A proline in a loop of the target, a DUF3168 domain-containing protein from Rhizobiaceae, was the landmark of the binding site. Several side chains of an 80-residue minibinder gathered around it, while a binder strand paired with the adjoining target strand and the binder's second helix lay across the sheet. All structures and outcomes described here are a structural model's predictions, plausible but unverified by experiment.

Target sequence: MTLTPSLDLQDMIYRRLISDETITWPVFDRSPDNQPTSPVGYIEFGPEDIQEDDDECITGTNHQFQVDLYRNQDGMADLKQQMGLVKQSLHNYPGELTDNALHSIRYIRSTVVKEPDGINYHGVVQFEALVESDIS

Starting binder sequence: QPLTPEEEEMERQFEEFFRQVLEALERGEDIPGFEPDPDDPDEVFIDFSRFNFDENSPVYREQVRQFPRRLFEYARRRRQ

A model of the two together, with the target as the first chain:
Amino acid sequence: MTLTPSLDLQDMIYRRLISDETITWPVFDRSPDNQPTSPVGYIEFGPEDIQEDDDECITGTNHQFQVDLYRNQDGMADLKQQMGLVKQSLHNYPGELTDNALHSIRYIRSTVVKEPDGINYHGVVQFEALVESDIS
Amino acid sequence: QPLTPEEEEMERQFEEFFRQVLEALERGEDIPGFEPDPDDPDEVFIDFSRFNFDENSPVYREQVRQFPRRLFEYARRRRQ
């Protein structure tokens, strides 16, 4: 079974984040079996938009994705630190996909959200990846 | 799946806030609850404690997750 570009990319990002020793918060992939229960801070995959990006020499897709971070207990500084580490972990990361080729990942921007209770925080780190398929 | 009246009101509040943020960005003005981070120009701060949202609601969580992406898409279109 050949992985689609989106699944191949998500799998590589997950493996990178869990293997990066600086990323100390648990990472969840939003599956029903892998959901946070009560961690002080955790990381989750966010939404992804995909656009075809074919040119004369490359068959590829442009993936705009984000990593969501959640921090409880009034910990905005800890959240911002983990957001910076996620940025460092993925920006220009020369990862290998299983069935596709990663051309590039680049960091776009960060958003820090103070949640309605005034205590909990949500961080968003946005990225753009170009994935090439069927190139040999 | 139809929304409850409470969920519809929440979506209306998100859409109004989004519109206010876009207008402020176009004018270079601050608005309550949205500001750039003074220490990092690539980071913005959003304060939703000014609203009475249910942060455990799926509608809240989806809207907040989409909000940064919507801002990025809007800014990209405006540059054309």

That proline was target P116. Target residues are marked as such throughout; all others belong to the binder.

## Trial 1

F45V+F48Y+F51L replaced three phenylalanines: F45 lay against target M76, V112 and K114, F48 covered target V113 and P116, and F51 grazed that proline. In this variant, predicted recognition was far poorer than in the starting design. No reliable placement emerged, and the responsible substitution could not be identified.

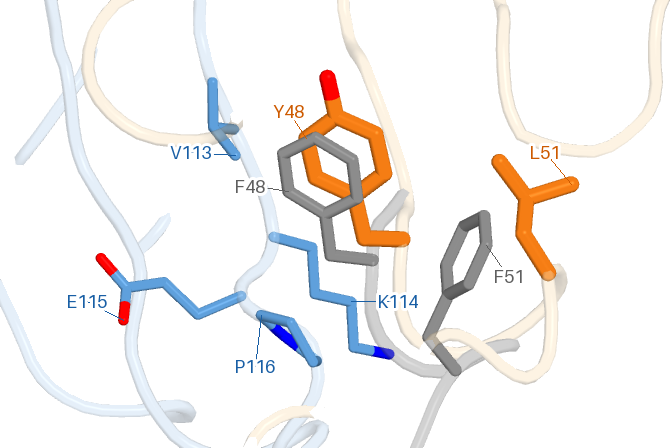
F48Y and F51L are shown near target V113 and P116, with old side chains gray, new ones orange and target residues blue. In every panel, a dashed line is a polar contact in that particular model; the description keeps to bonds found in a majority of the models.

## Trial 2

E43G+S49L+E73F altered E43, salt-bridged to target K80; S49, resting on target P116; and E73, close to the similarly charged target D49. For predicted binding, the combination was severely detrimental. The binder found no convincing position, possibly because glycine loosened its strand or leucine suited its loop poorly.

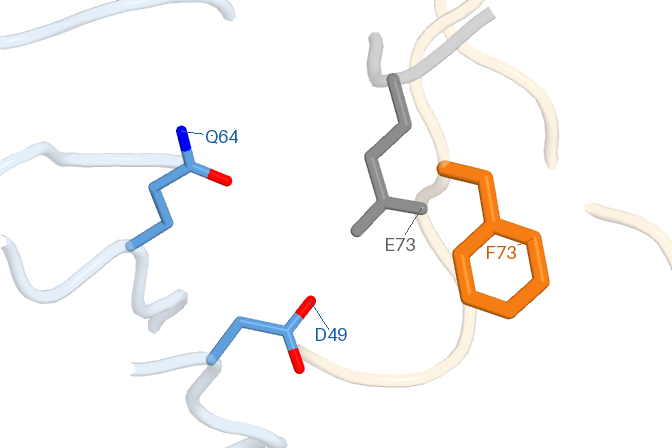
E73F is overlaid on the earlier design's pose beside target D49 and Q64.

## Trial 3

D47Q+S49G+R76H changed residues that respectively met target K114, met target P116 and brushed target Q64. When binding was computed, the set hurt it greatly. The complex was too uncertain to interpret, although glycine may have made the loop too flexible.

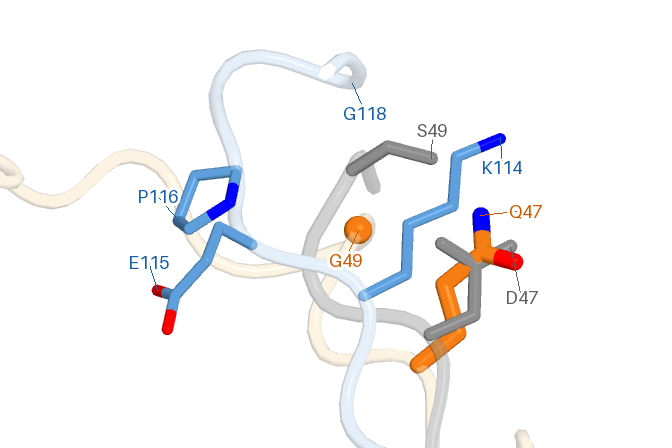
S49G and D47Q appear with target K114 and P116.

## Trial 4

D47S+R65Y+R76E again changed D47 and R76, along with R65, which touched target P47 and made a backbone hydrogen bond with target Q66. Per the model, these substitutions probably impaired recognition severely. With no dependable pose, contacts could not explain the loss.

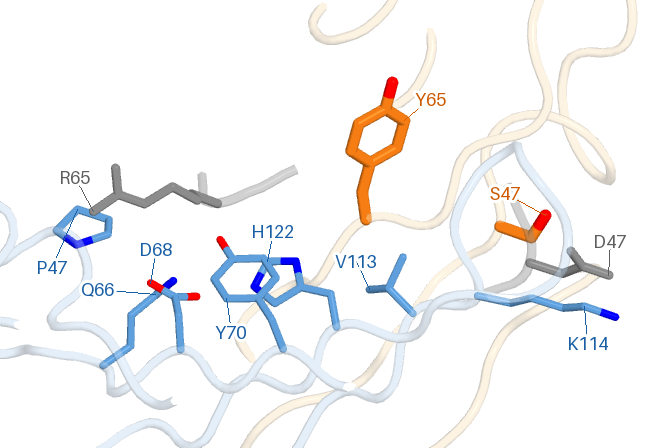
R65Y and D47S are overlaid on the earlier design's pose near target P47, Q66 and K114.

## Trial 5

E55Q+F72L replaced E55, which lay against target P116 and near the acidic target E115 and D117, and F72, which leaned on target I108. Predicted recognition improved over the starting design, making this the best design so far. Q55 kept a hydrogen bond to the backbone of target D117 and also bonded its side chain, while L72 still reached target I108. Relief of charge repulsion was a plausible cause, although neither substitution was tested alone.

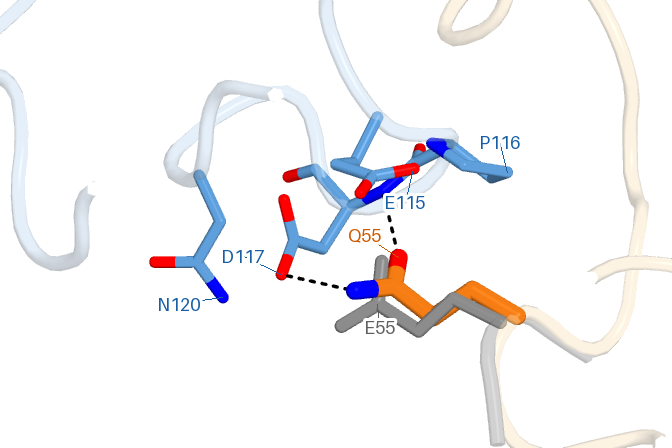
E55Q is shown beside target E115, P116 and D117.

## Trial 6

F45L+F53R exchanged the ring lying on target M76, V112 and K114 and another on target P116. As far as modelled binding went, the pair was highly detrimental. No trustworthy complex resulted; one possibility was that a charged arginine disrupted the nonpolar cluster around the proline.

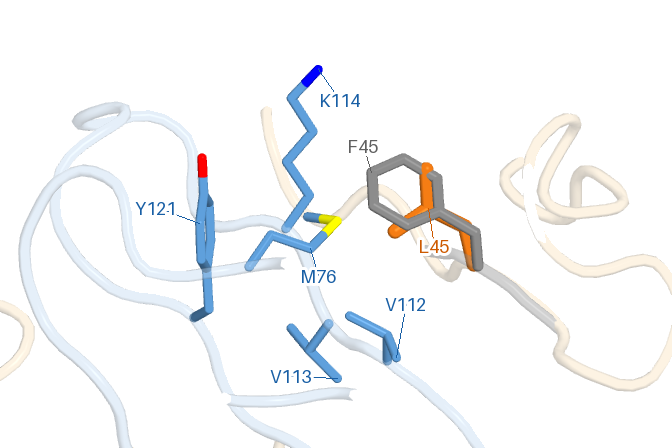
F45L is shown with target M76, V112 and K114.

## Trial 7

D47N+F48M+R69E altered D47, beside target K114; F48, over target V113 and P116; and R69, salt-bridged to target D49. The set hurt computed binding. N47 and M48 preserved their predecessors' contacts, but E69 now faced target D49 with a like charge, making the charge reversal the likeliest cause.

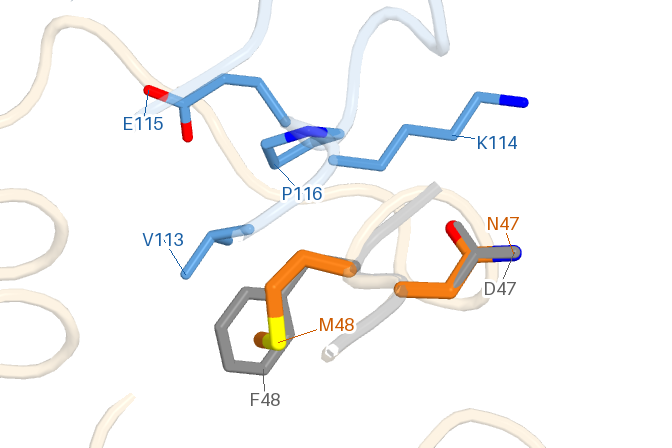
F48M and D47N appear beside target V113, K114 and P116.

## Trial 8

R65Q+P68L+R79Q lay within the second helix, where R65 met target P47 and Q66, P68 sat on target T111 and V124, and R79 had no lasting partner. Per the model, recognition was probably enhanced, and all three were carried forward. Q65 hydrogen-bonded to target Q66, L68 covered target T111 and V124, and Q79 grazed target R106. Since proline lacks the amide hydrogen a helix needs, leucine may have steadied the helix while filling the same patch.

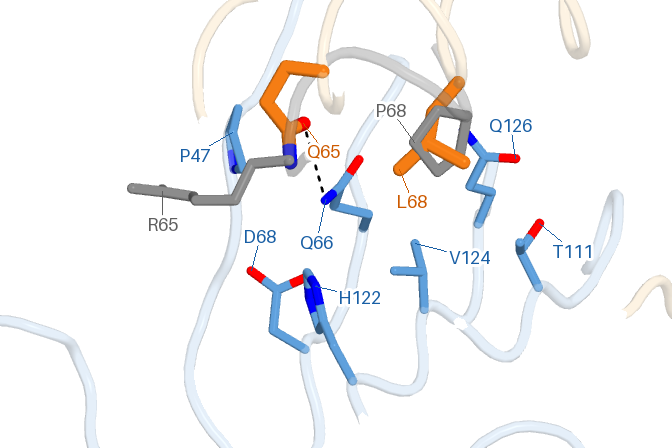
R65Q and P68L are shown with target P47, Q66, T111 and V124.

## Trial 9

D37N+F53L changed an aspartate salt-bridged to target K80 and a ring against target P116. Predicted recognition roughly equalled that of the best design so far, which was retained. N37 only skimmed the lysine and L53 still met the proline, suggesting that neither this salt bridge nor this ring was essential.

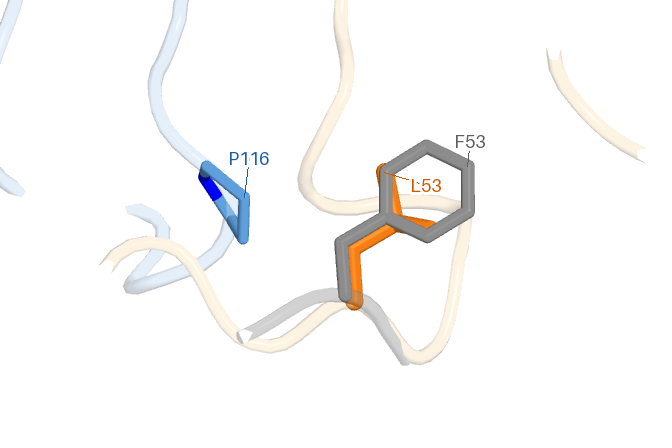
F53L is shown next to target P116.

## Trial 10

F48Y+L72H replaced F48, on target V113 and P116, and L72, on target Q64 and I108. For expected binding, the pair was about neutral and was not kept. Y48 behaved like phenylalanine, while H72 additionally reached target Q126 and hydrogen-bonded to target E128. The cost of desolvating histidine may have offset that bond.

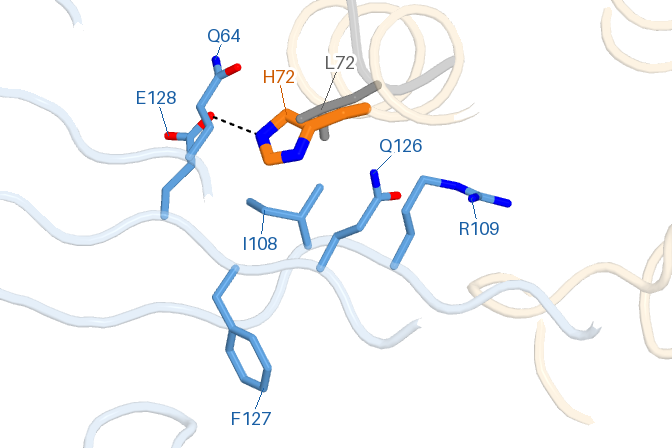
L72H appears among target Q64, I108, Q126 and E128.

## Trial 11

S49P+R61K+Q65E altered S49, now against target K114 and P116; R61, grazing target H122; and Q65, bonded to target Q66. Computed binding suffered greatly. P49 and K61 made no lasting contact, and E65 kept its hydrogen bond but sat near the acidic target D68. Repulsion there, or a loop distorted by proline, could have been responsible.

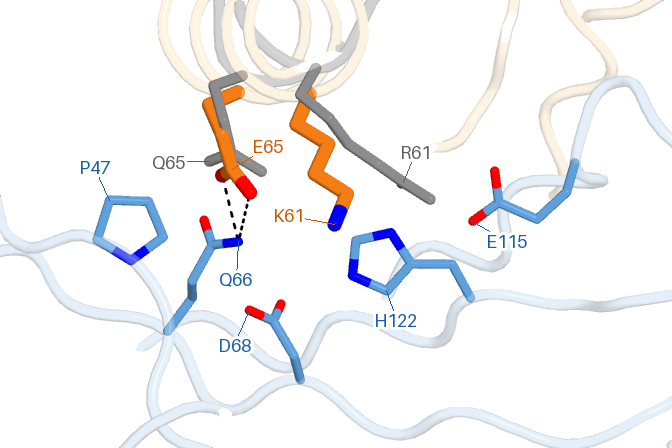
Q65E and R61K are shown with target Q66, D68 and H122.

## Trial 12

F48M+F53V+L72M exchanged two rings on target P116 and the leucine on target Q64 and I108. Per the model, recognition probably remained intact, and the variant was set aside. M48 and V53 still met the proline, and M72 extended to target Q126, F127 and E128. These positions apparently accepted nonpolar side chains of various shapes.

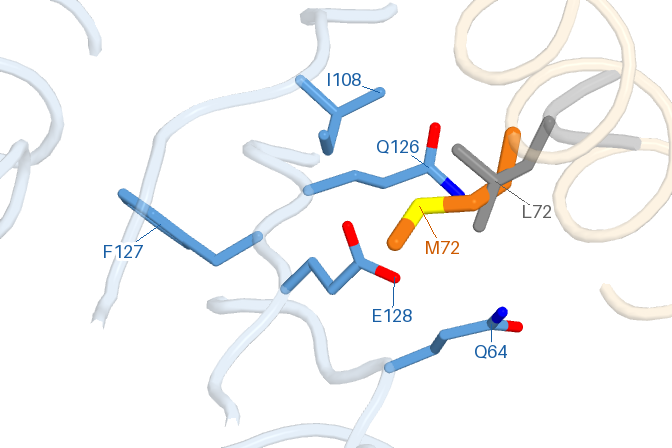
L72M is shown among target Q64, I108, Q126, F127 and E128.

## Trial 13

F45I+L71F+R76S changed F45, on target M76, V112 and K114; L71, brushing target R109; and R76, salt-bridged to target E128. Predicted recognition was far poorer than in the best design so far. I45 scarcely reached the target, F71 had no stable contact, and S76 bonded instead to target R109. D42 also lost its backbone hydrogen bonds with target Y107 and S110, so frayed strand pairing may have compounded the missing salt bridge.

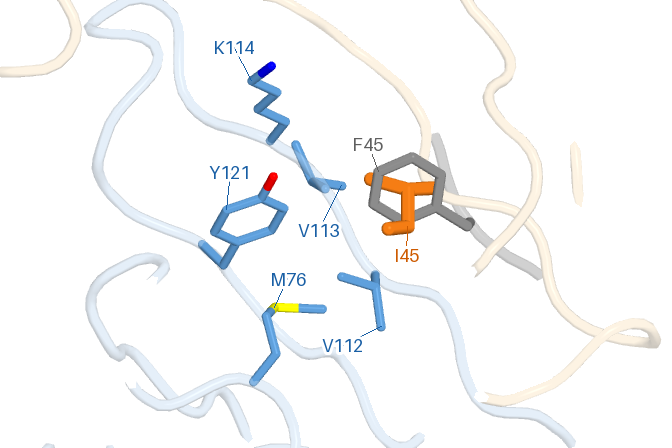
F45I appears with target M76, V112 and K114.

## Trial 14

F48Y+A75L enlarged F48, on target V113 and P116, and A75, which just reached target R109. As far as predicted binding went, the pair was essentially neutral and was not adopted. Y48 preserved the existing contacts and L75 settled against target R109, where extra packing seemed to add little.

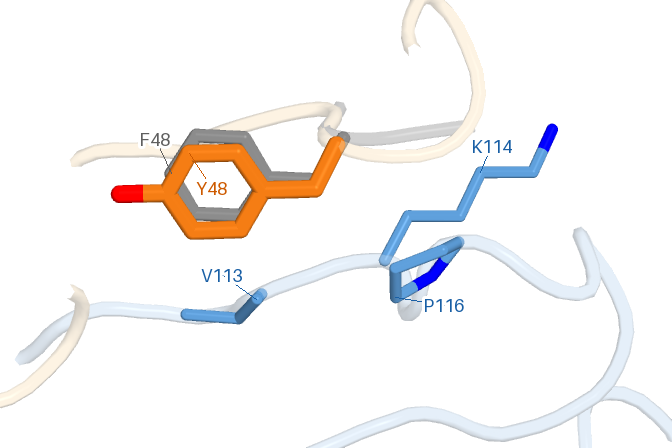
F48Y is shown beside target V113, K114 and P116.

## Trial 15

Q55L+L68G replaced the glutamine bonded to target D117 and the leucine covering target T111 and V124. When binding was modelled, the pair hurt it. L55 stayed against the target loop without those hydrogen bonds, G68 merely grazed target Q126, and Q65 lost its bond to target Q66. Both the polar losses and the uncovered sheet could have contributed.

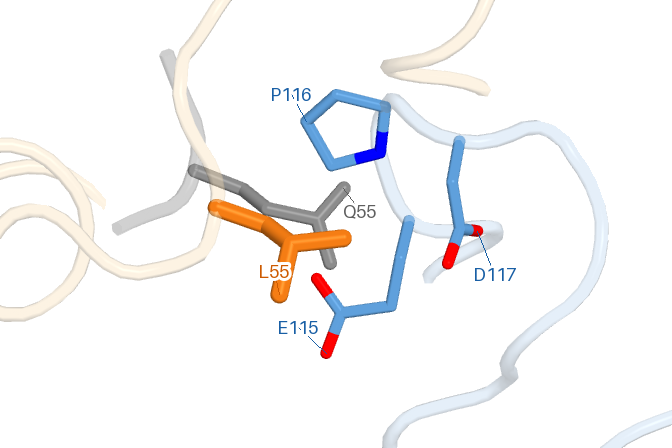
Q55L appears beside target E115, P116 and D117.

## Trial 16

E9A+F45V+F53L altered E9, which had no regular target partner; F45, on target M76, V112 and K114; and F53, on target P116. Per the model, recognition was probably unchanged, and the best design so far stood. A9 stayed unengaged, L53 met the proline, and V45 made only glancing contacts. The ring at position 45 thus appeared dispensable in this background, perhaps because valine suits a strand.

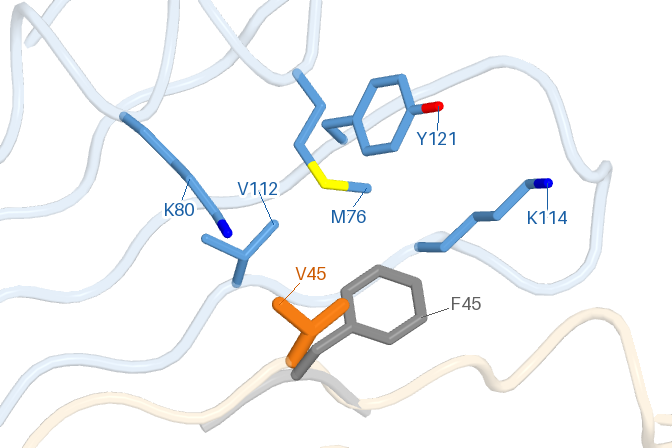
F45V is shown with target M76, K80 and V112.

## Trial 17

S49N+Q79N changed S49, against target K114 and P116, and Q79, lightly touching target R106. Predicted recognition about matched that of the best design so far, which remained in place. N49 met target K114 and G118 and bonded to the backbone of target P116, while N79 disengaged. Another small polar residue could apparently stand in for serine.

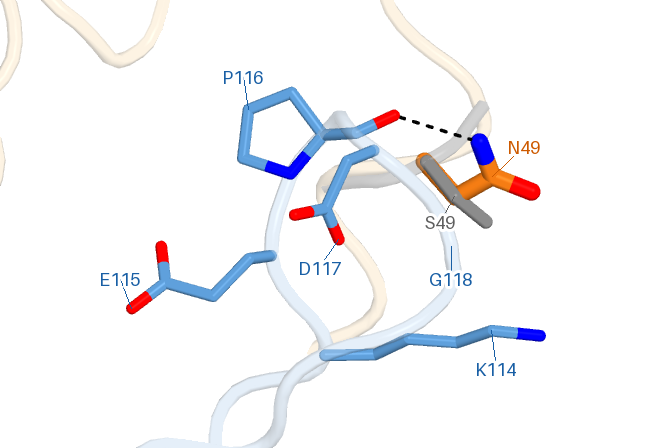
S49N appears with target K114, P116 and G118.

## Trial 18

V44N+S49I replaced that same serine and V44, which touched target T111 and paired through its backbone with target S110 and V112. For computed binding, the pair was strongly detrimental. The binder could not be placed reliably; asparagine may have weakened the strand, or isoleucine crowded the loop.

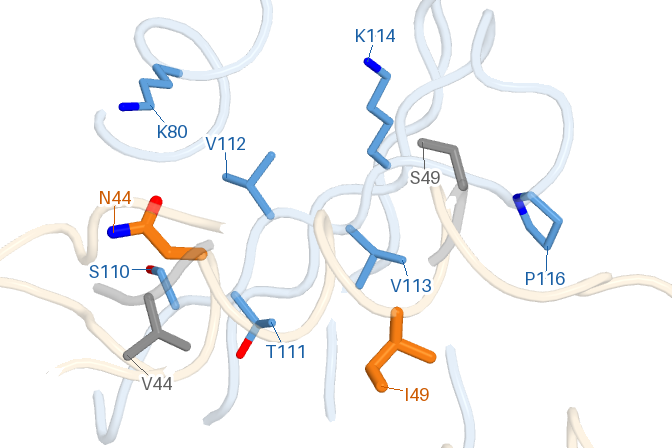
V44N and S49I are overlaid on the earlier design's pose along target S110, T111, V112 and P116.

## Trial 19

D37N+V64K+A75G altered D37, salt-bridged to target K80; V64, by now without a consistent contact; and A75, grazing target R109. The set helped predicted binding and was kept. K64 formed a salt bridge with target E115 and a hydrogen bond with target H122, while N37 and G75 touched the target only lightly. R76 also settled against target Q64, I108 and E128. The lysine offered the most direct explanation, although its effect was not isolated.

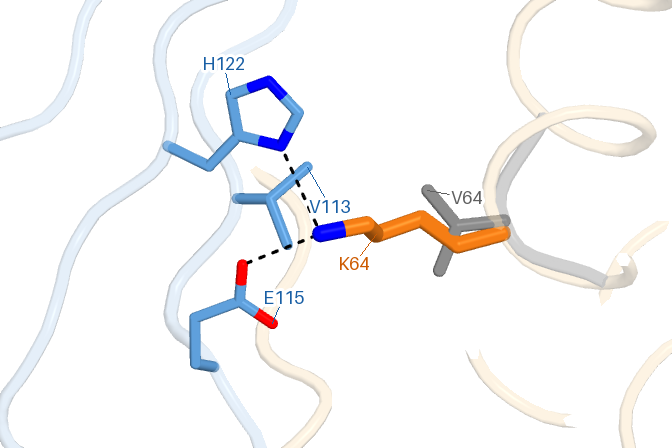
V64K is shown with target V113, E115 and H122.

## What the predictions favored

The best design overall came from trial 19 and carried D37N+E55Q+V64K+R65Q+P68L+F72L+A75G+R79Q. It was predicted to bind far better than the starting design, with a confidently modelled interface.

Final binder sequence: QPLTPEEEEMERQFEEFFRQVLEALERGEDIPGFEPNPDDPDEVFIDFSRFNFDQNSPVYREQKQQFLRRLLEYGRRRQQ

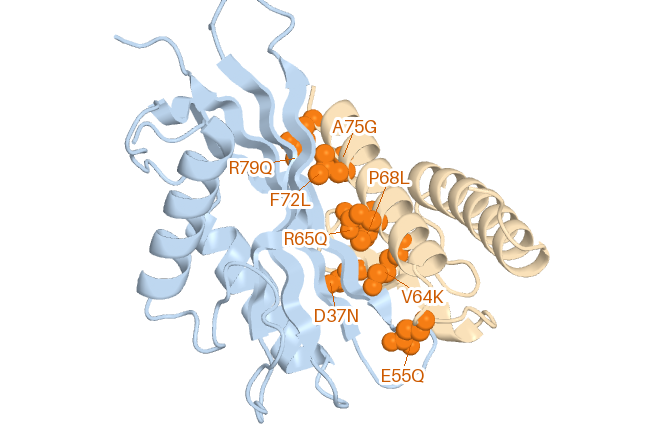
The final complex is shown with the target pale blue, the binder pale orange and substituted side chains as orange spheres.

The predictions favored a binder whose residues 42 to 48 ran along target Y107 to K114, held by backbone hydrogen bonds, with the strand-forming V44 and I46 against target T111 and the acidic E43 beside target K80. Around target P116, they accepted phenylalanine, tyrosine or methionine at position 48, a nonpolar residue at 53, and serine or asparagine at 49. The acidic target E115 and D117 were best met by a neutral hydrogen-bonding glutamine at 55 and a lysine at 64.

Along the helix, the predictions favored glutamine at 65 for target Q66, leucine at 68 over target T111 and V124, a medium-sized side chain at 72, and arginines at 69 and 76 for target D49 and E128. They argued against acids near target D49, D68 or D117, glycine at 43 or 68, asparagine at 44, arginine at 53, and glycine, proline or bulky nonpolar residues at 49. Every variant that replaced D47 also fared worse. Because substitutions always came in groups, each of these preferences remained an inference.